# Reshaping a nanobody against a DNA repair methyltransferase

The target was methylated-DNA--protein-cysteine methyltransferase, with this sequence: MKTAERVYRKLMEVPPGMVVSYGELARAAGLKNGQRAVGRIMSQNPYPVIVPCHRVVMSDGRLGGYGYGGATIKAGILESEGVRVEGGRIRDRSKMYRFPD

The binder was a nanobody, which started out as: EVQLVESGGGVVQPGGSLRLSCAASGFTDSPYITYWYRQAAGIERELIASIFSGGITIYVDSVKGRFTISRDNSENTMYLQMNSLRAEDTGLYYCARPRLNLRDILKLLPDGLLYWGQGTLVTVSS

Modelled complex:
């Protein structure tokens, strides 16, 4: 299974209303120190929303980039899923998803 | 039984406009998201625009400001208004929407996530 496919499969486990950090997604997909690789894979995602790269954020809650119109569009999608974004950041830490194991 | 049919392609001069349509039939619910892709000769299909159920739209940089995606939910039809057309916009244009069963989607990654239409040809030439 290709690296991008492993990342996409794990990412699709994150439900609407939750977000995950680049680092946690990398860990769950079995990538050692894979945060930059996850960032690259997210920027190349040809299936926005159905593969929910908009749910991938920084560990401190900052949205980071989004290749389909930047952080404003990312925030809009997240808010439509019930994730409040204030000043480019998700402050409700209960929204941070952690994979089992 | 499900079907996506694109129409509205044709030959147009640079700077011209076309409006593409994508009619969906046989689907039992409204799509959360629909997409337009295009494929130039010798190149893989590329995403160019999408529209979400909440009205949020996405465009790639090469078409932003020139193309407008919209949807008529009562007609189960999606549109792509293409203005200021350039020669590099020439290609086969496809609409696509997600397969509805999430369990099947997970087994089909990354290929086969979408239902596809047959495409409509857009030629931009003098």
């Amino acid at each position: 299974m290709k690296t991008a496919e492993r990342v996409y499969r794990k990412l699709m486990e994150v439900p609407p209303g939750m977000v995950v950090s680049y680092g946690e997604l990398a860990r769950a997909a079995g990538l050692k120190n894979g945060q930059r690789a996850v960032g690259r894979i997210m920027s190349q995602n040809p299936y926005p929303v159905i593969v929910p790269c908009h749910r991938v954020v920084m560990s401190d809650g900052r949205l980071g980039g989004y290749g389909y119109g930047g952080a404003t569009i990312k925030a809009g999608i997240l808010e439509s899923e019930g994730v409040r974004v204030e000043g480019g950041r998700i402050r409700d830490r209960s929204k941070m998803y952690r994979f089992p194991d | 039984e499900v079907q996506l049919v694109e129409s509205g392609g044709g030959v147009v001069q640079p700077g011209g406009s076309l409006r593409l349509s994508c009619a969906a039939s046989g689907f039992t619910d409204s799509p959360y998201i629909t997409y337009w892709y295009r494929q130039a000769a010798g190149i893989e299909r590329e995403l160019i625009a999408s529209i979400f159920s909440g009205g949020i739209t996405i465009y790639v940089d090469s078409v932003k400001g020139r193309f407008t995606i919209s949807r008529d939910n009562s007609e189960n039809t999606m549109y792509l208004q293409m203005n200021s057309l350039r020669a590099e916009d020439t290609g086969l244009y496809y609409c696509a929407r997600p397969r509805l069963n999430l369990r099947d989607i997970l087994k089909l990654l990354p290929d086969g996530l979408l239902y596809w239409g047959q495409g409509t040809l857009v030629t931009v030439s003098s």

Let's get our bearings. At the center of the site lay a largely nonpolar target loop, P46 through V51. On one side was a target helix carrying E5, Y8, R9 and M12. On the other were the target's Y68 and a helix carrying I73, G76, I77 and S80.

The nanobody met the central loop with CDR1 and its framework, its Y35 and Y37 forming hydrogen bonds to the backbone of the target's P48 and P46, respectively. CDR2 covered the side with the target's Y68, while CDR3 stretched from the central loop to the target's R9 and M12. Positions are numbered sequentially along each chain, without an antibody numbering scheme.

All the structures and binding effects here were predicted by computation, not measured in a laboratory. Each candidate was built on the running best and compared with it.

## CDR2 and the edge of the central loop

We begin with F to L at position 52. The binder's phenylalanine had rested against the target's V49 and I77. This candidate was predicted to bind better and became the running best. Leucine kept the V49 contact, and the binder's Y35 gained one with the target's Y47. Perhaps the smaller nonpolar side chain let neighboring residues settle closer to the loop.

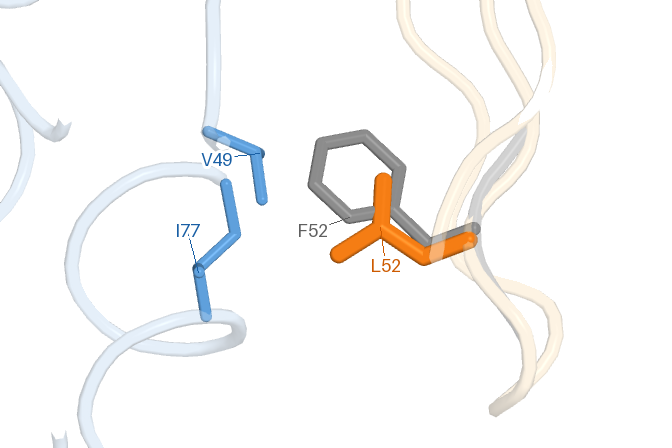
F to L at binder position 52, with the old side chain in gray, the new one in orange, and the target's V49 and I77 in blue. The close-ups each come from a single predicted structure, whose polar contacts are dashed; only those that persist from model to model count as bonds in the text.

Next came I to V at position 33, I to V at position 58, and L to F at position 114. The old residues had touched the target's V49, Y68 and Y47, respectively. Predicted affinity was far lower, and the candidate was dropped. The nanobody could not be placed reliably on the target, so there were no new contacts to interpret, and no way to single out one substitution.

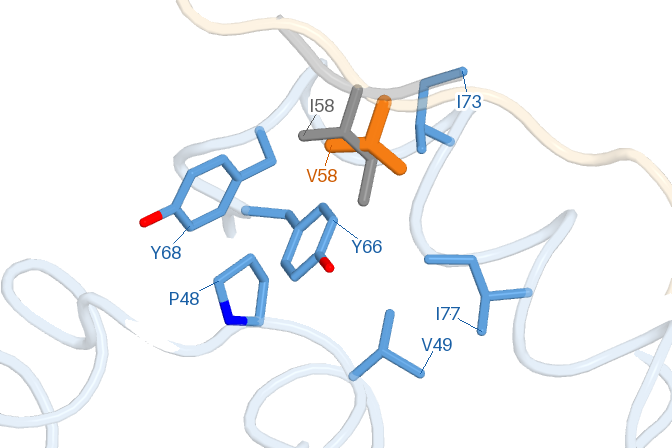
I to V at binder position 58, with target residues including P48, Y68 and I77.

Position 58 was then changed alone, from I to L. In the running best, that isoleucine leaned on the target's Y68. The candidate came out ahead in the prediction and was carried forward. Leucine reached the target's P48 as well as Y68, and the binder's L113 picked up the target's I50. Leucine and isoleucine are the same size, so the advantage probably came from where the side chain branches.

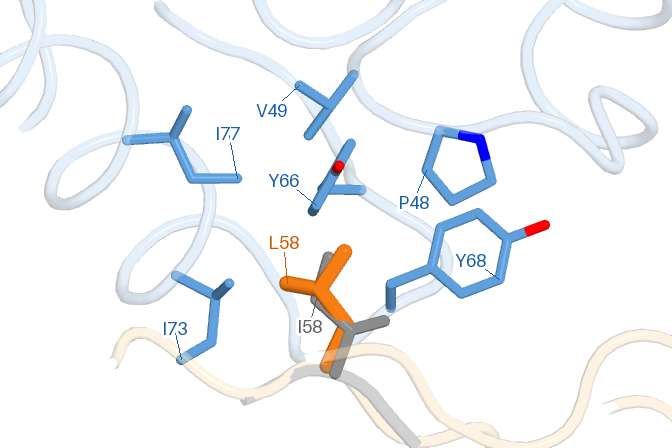
I to L at binder position 58, with target residues including P48, Y68 and I77.

Close by, the substitution I to M at position 56 replaced a side chain that lay against the target's I77. This was a poorer predicted binder, so isoleucine stayed. Methionine touched both G76 and I77 on the target, and notice that the wider contact did not help. A flexible chain may have cost more to hold in place than a compact, branched one.

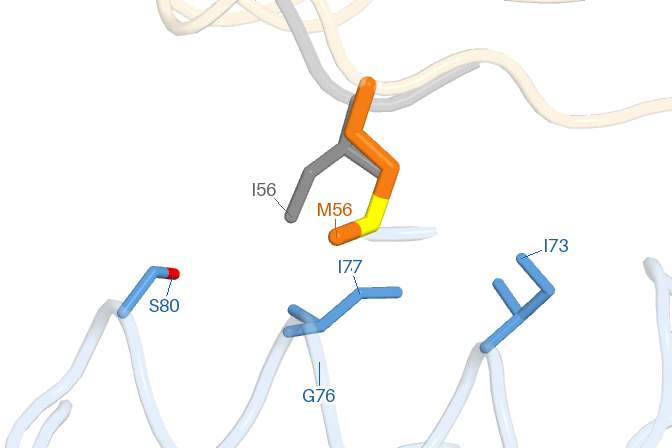
I to M at binder position 56, beside the target's I73, G76, I77 and S80.

## CDR3 and the helix carrying the target's R9

Now over to CDR3, and L to R at position 102, where the leucine had no lasting contact with the target. Predicted affinity was about the same, and the running best stood. Arginine found no steady partner either, although the binder's L109 lost touch with the target's E5. The position seemed to lie outside the interface.

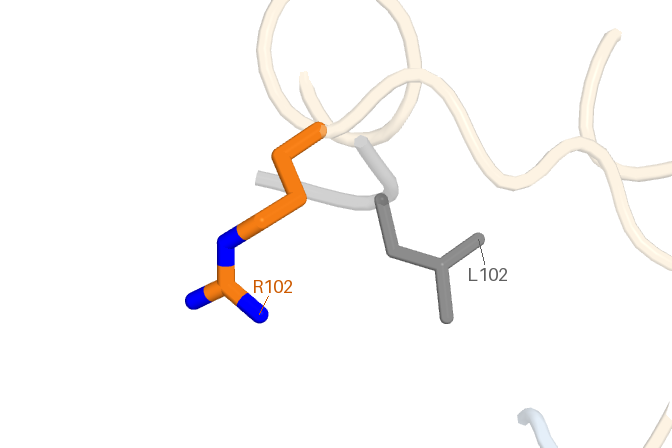
L to R at binder position 102, with no target residue near enough to draw.

The following candidate had L to S at position 113. That leucine had nestled against the target's Y47 and I50. The candidate was predicted to bind worse and was set aside. Serine only grazed I50. Elsewhere, the binder's D111 gained a hydrogen bond to the target's Y47, and the binder's I56 met the target's G76, but apparently these could not make up for the lost nonpolar cover over the loop.

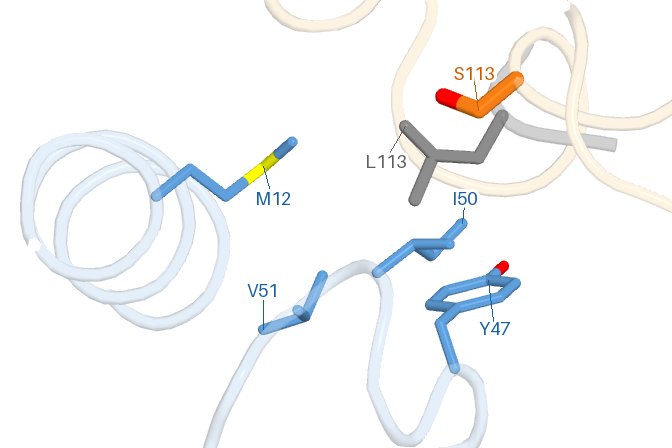
L to S at binder position 113, with the target's M12, Y47, I50 and V51.

Then Y to T at position 59 arrived with L to Y at position 106. The binder's Y59 had skimmed the target's G67, Y68 and G69, while its L106 lay on the target's M12 and made a backbone hydrogen bond to R9. The pair came out behind in the prediction and was not kept. Threonine skimmed the same residues, and the new tyrosine still met M12, but the bond to R9 was gone. Contact with the target's E5 also passed from the binder's L109 to P110. The larger ring may have shifted CDR3, though the two substitutions were not separated.

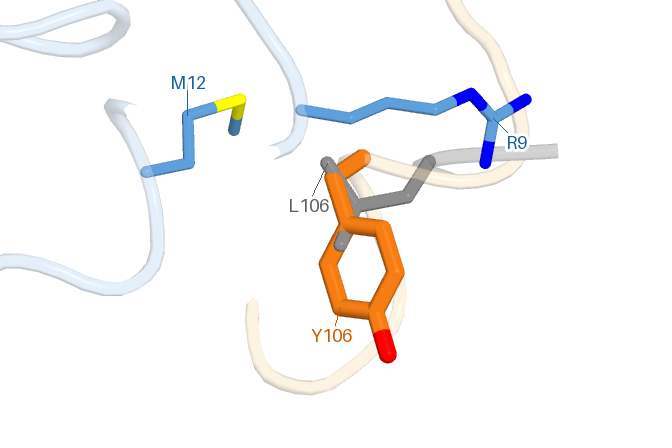
L to Y at binder position 106, beside the target's R9 and M12.

Two neighbors then traded identities: L to P at position 109 and P to L at position 110. The leucine had touched the target's E5 and R9, and the proline had sat against the target's Y47, with a backbone hydrogen bond to it. Predicted affinity was higher, and this became the running best.

The new P109 only brushed R9, but L110 spanned the target's E5, Y8 and Y47. The target's R9 gained a contact from the binder's L106 and a backbone hydrogen bond from L108. The binder's I56 reached the target's G76, while the binder's L113 let go of the target's Y47 and I50. Because proline constrains the backbone, moving it plausibly reshaped CDR3 to follow the helix more closely. The credit belonged to the pair.

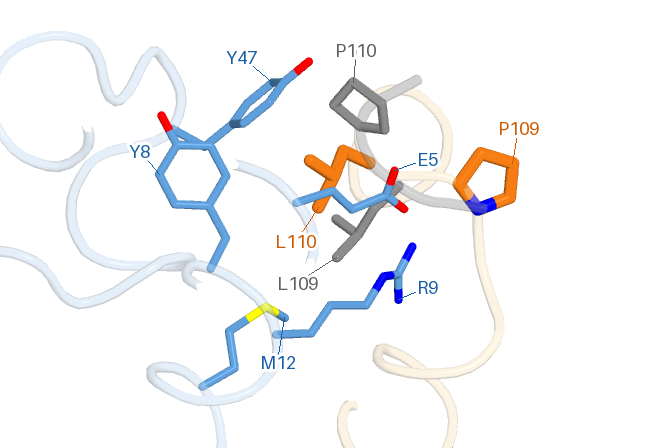
L to P at binder position 109 and P to L at 110, with the target's E5, Y8, R9, M12 and Y47.

## The central loop and its two flanks

Consider I to V at position 33 together with L to K at position 114. The old side chains had contacted the target's V49 and Y47, respectively. This candidate was predicted to bind far worse and was discarded. Valine still reached V49, but lysine lay against the target's I50 instead of Y47, and the binder's Y35 also met I50. Placing a charge on this nonpolar loop was a likely cost. Still, the valine had also been in the earlier candidate that altered position 114, so it could have contributed both times.

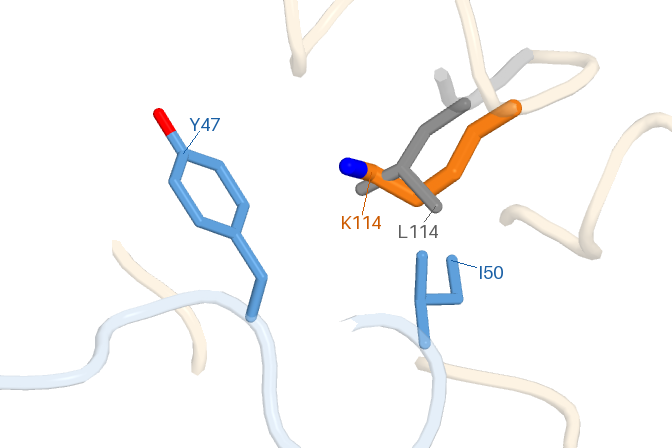
L to K at binder position 114, beside the target's Y47 and I50.

Another candidate combined Y to R at position 32, T to L at position 57, and D to Y at position 111. The tyrosine had rested on the target's V49, while the threonine and aspartate had only glancing contact with the target's I73 and Y47, respectively. It was a poorer predicted binder, and none of it was retained. Positions 57 and 111 stayed peripheral, R32 made no lasting contact, and the binder's L106 stopped leaning on the target's R9. Losing the aromatic ring over V49 was the simplest explanation, though an unproven one.

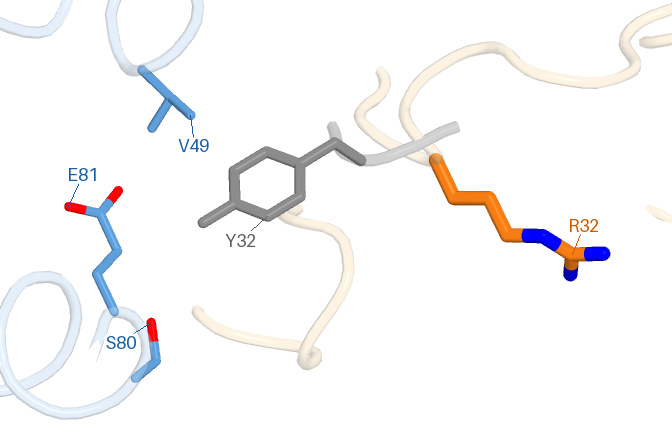
Y to R at binder position 32, with the target's V49, S80 and E81.

L to R at position 102 then came up again, now on the altered CDR3, where leucine still had no steady partner. The prediction was essentially level, so leucine remained. Arginine again stayed clear of the target, and the binder's L106 lost its side-on contact with the target's R9, which suggested that this contact mattered little by itself.

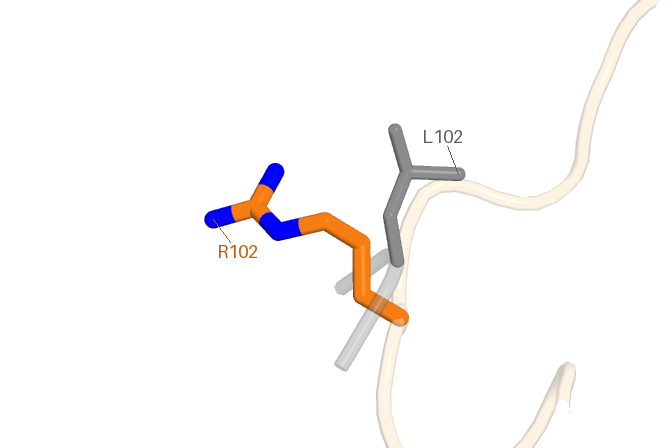
L to R at binder position 102, with no target residue within drawing distance.

Back in CDR2, we had I to Y at position 56, where isoleucine now touched the target's G76 and I77. Predicted affinity was lower, and isoleucine was kept. Tyrosine lay against the target's I73 and G76 and gave up I77. Taken with the methionine result, this suggested that the helix surface suited a compact, branched side chain over a longer or bulkier one.

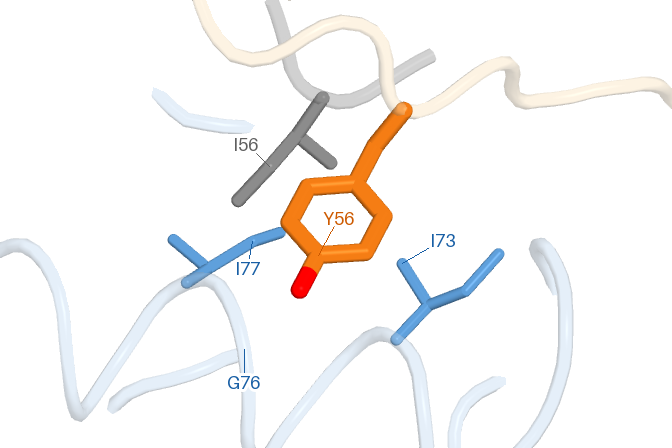
I to Y at binder position 56, beside the target's I73, G76 and I77.

## Along CDR3 and the rim of the site

Y to W at position 59 was paired with L to K at position 110. The tyrosine had brushed the target's G67 and Y68, and the leucine had lain across the target's E5, Y8 and Y47. The candidate came out far behind in the prediction and went no further. Tryptophan remained marginal, and lysine held no steady contact, even though E5 offered an opposite charge. The binder's L113 regained the target's Y47. Loss of the nonpolar fit at 110 was the likelier cause, although tryptophan was never tested alone.

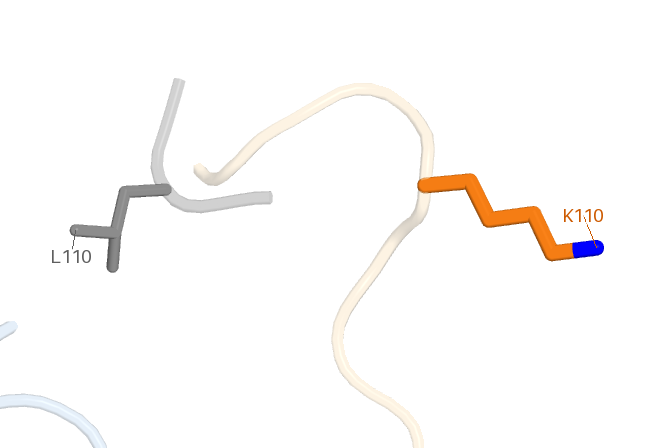
L to K at binder position 110, with the old binder laid onto the new pose and no target residue close enough to draw.

Next was I to Y at position 105, whose isoleucine touched the target's M12. The candidate was predicted to bind about as well as the running best, which stayed in place. Tyrosine kept M12 and added a backbone hydrogen bond to the target's R9. The contacts did not explain why that extra bond brought no gain.

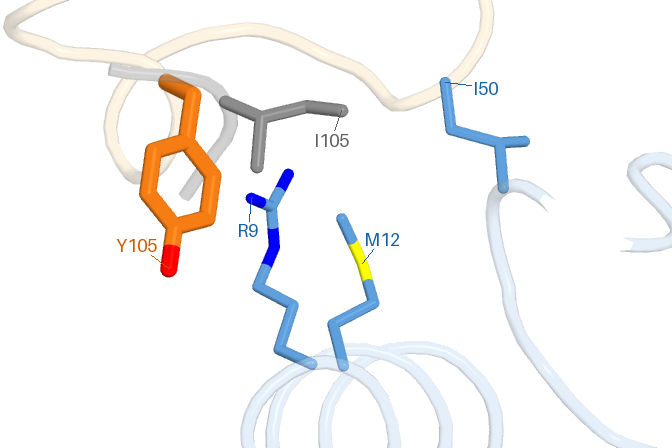
I to Y at binder position 105, with the target's R9, M12 and I50.

Then came G to N at position 54, L to R at position 102, and I to L at position 105. Of the old residues, only the isoleucine had a steady partner, the target's M12. This was a better predicted binder, and all three substitutions entered the running best.

N54 formed a hydrogen bond to the target's S80, L105 lay against the target's I50, and R102 sat near the target's R55, a like charge. The binder's L113 recovered the target's Y47 and I50. Meanwhile, the binder's I56, L106 and L110 stopped leaning on the target's G76, R9 and Y47, respectively. Arginine alone had twice been neutral, so the new hydrogen bond or the cover over I50 more likely explained the gain, but neither was isolated.

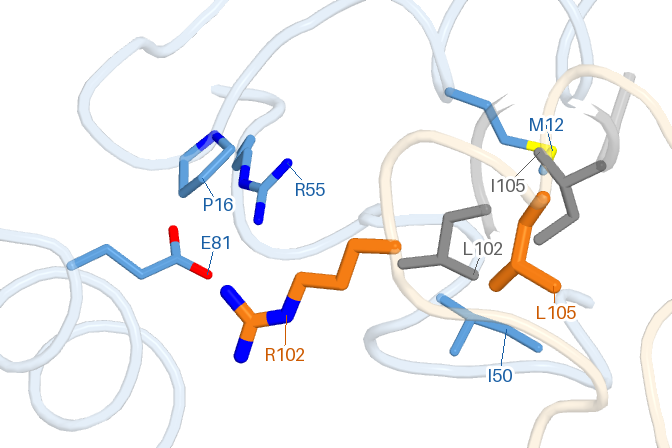
I to L at binder position 105 and L to R at 102, with the target's M12, P16, I50, R55 and E81.

Next door, R to E at position 103 reversed the charge of a residue with no regular target contact. Predicted affinity hardly moved, and arginine stayed. Glutamate was equally unengaged, which probably explained the tolerance, even though the binder's Y32 and L114 lost contact with the target's I50.

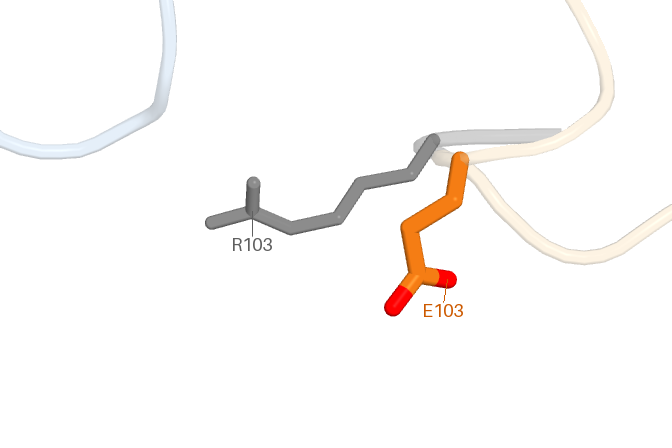
R to E at binder position 103, with no target residue near enough to show.

Another candidate carried P to L at position 98, L to P at position 108, and L to N at position 110. The proline had rested on the target's I50, L108 had made a backbone hydrogen bond to the target's R9, and L110 had touched the target's E5 and Y8. It was a far poorer predicted binder and was rejected. No trustworthy arrangement of the complex emerged. Removing one proline, adding another and making 110 polar could together have disrupted CDR3, but there were no contacts to check that against.

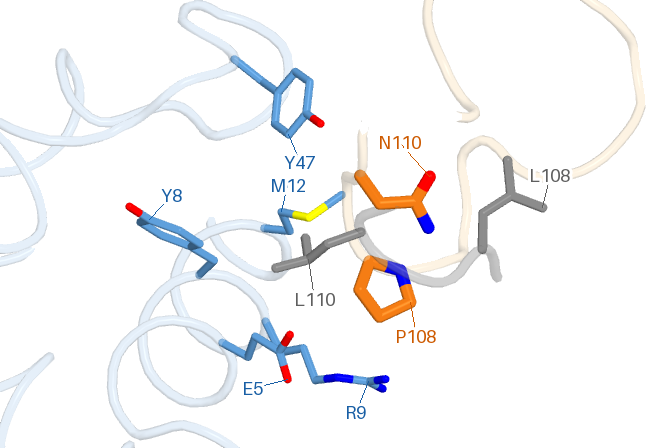
L to N at binder position 110 and L to P at 108, with the target's E5, Y8, R9, M12 and Y47.

N to S at position 101 replaced an asparagine that had no stable contact with the target. The candidate came out about even in the prediction and was not adopted. Serine made no stable contact either, as seemed reasonable for an exchange of small polar residues outside the interface.

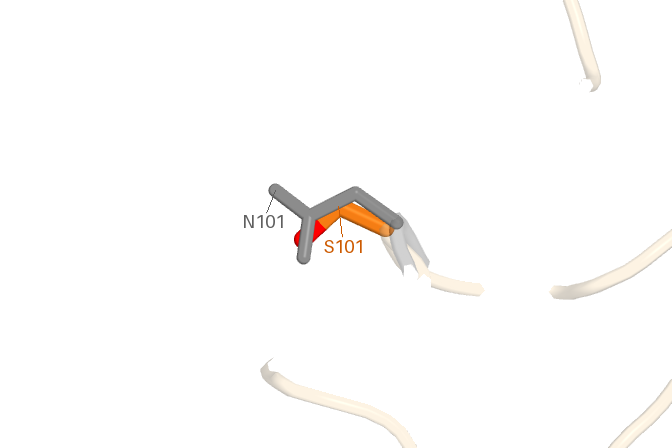
N to S at binder position 101, with no target residue close enough to appear.

L to I at position 58 and L to I at position 105 came together with L to Y at position 108. The binder's L58 had touched the target's P48 and Y68, L105 had touched the target's I50, and L108 had its backbone hydrogen bond to the target's R9. The candidate was predicted to bind worse, leaving the running best unchanged. Tyrosine preserved the bond, but I58 lost P48 and I105 had no steady partner. The binder's Y32 and L114 also lost the target's I50, and its L113 lost the target's Y47, although its I56 regained the target's G76. A looser hold on the central loop was the likely cause, in keeping with the earlier preference for leucine at 58.

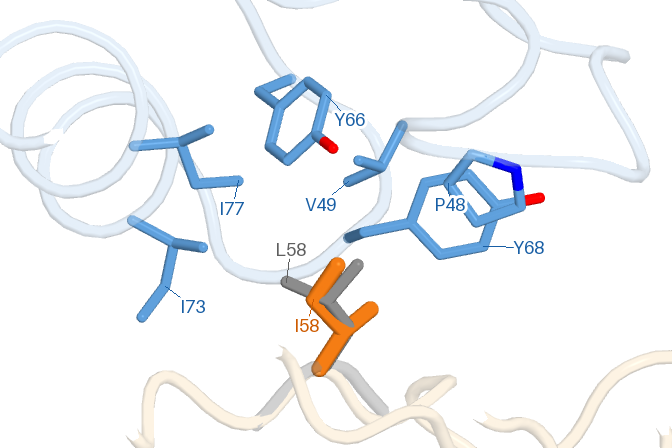
L to I at binder position 58, with target residues including P48, Y68 and I77.

## The interface as a whole

The best design overall was the one that introduced N54, R102 and L105, having inherited L52, L58, P109 and L110. It was predicted to bind far better than the starting nanobody, and its interface was modelled with confidence.

Its sequence was: EVQLVESGGGVVQPGGSLRLSCAASGFTDSPYITYWYRQAAGIERELIASILSNGITLYVDSVKGRFTISRDNSENTMYLQMNSLRAEDTGLYYCARPRLNRRDLLKLPLDGLLYWGQGTLVTVSS

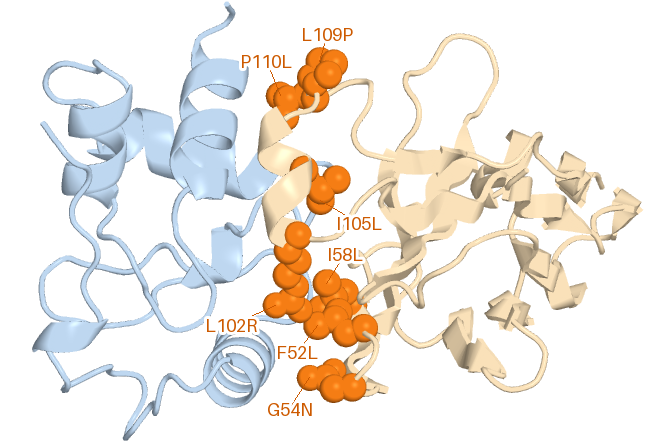
The whole final complex, with the target in pale blue, the binder in pale orange, and the side chains that differ from the start as orange spheres.

So what did this target want? The predictions favored nonpolar cover over its central loop, supplied by the binder's Y32, I33, P98, L105, L113 and L114, with the binder's Y35 and Y37 hydrogen-bonding to the loop's backbone. Toward the target's Y68 and I77, they favored medium aliphatic side chains of particular shapes: leucine at binder positions 52 and 58, and isoleucine at 56. An asparagine at 54, reaching the target's S80, may have added to that.

Along the other helix, the predictions favored the binder's P109 and L110 as a pair, with the leucine against the target's E5 and Y8. They also favored designs that kept the binder's L106 on the target's M12, with backbone hydrogen bonds from binder positions 106 and 108 to the target's R9. Binder positions 101 to 103 tolerated the substitutions tried.

The predictions went against longer or bulkier side chains at binder position 56 and serine at 113. They also went against candidates that put a charge at 32, 110 or 114, although those always carried other substitutions. An added contact or hydrogen bond was no guarantee of higher predicted affinity, and the most consistent guide was how well nonpolar side chains fitted around the central loop.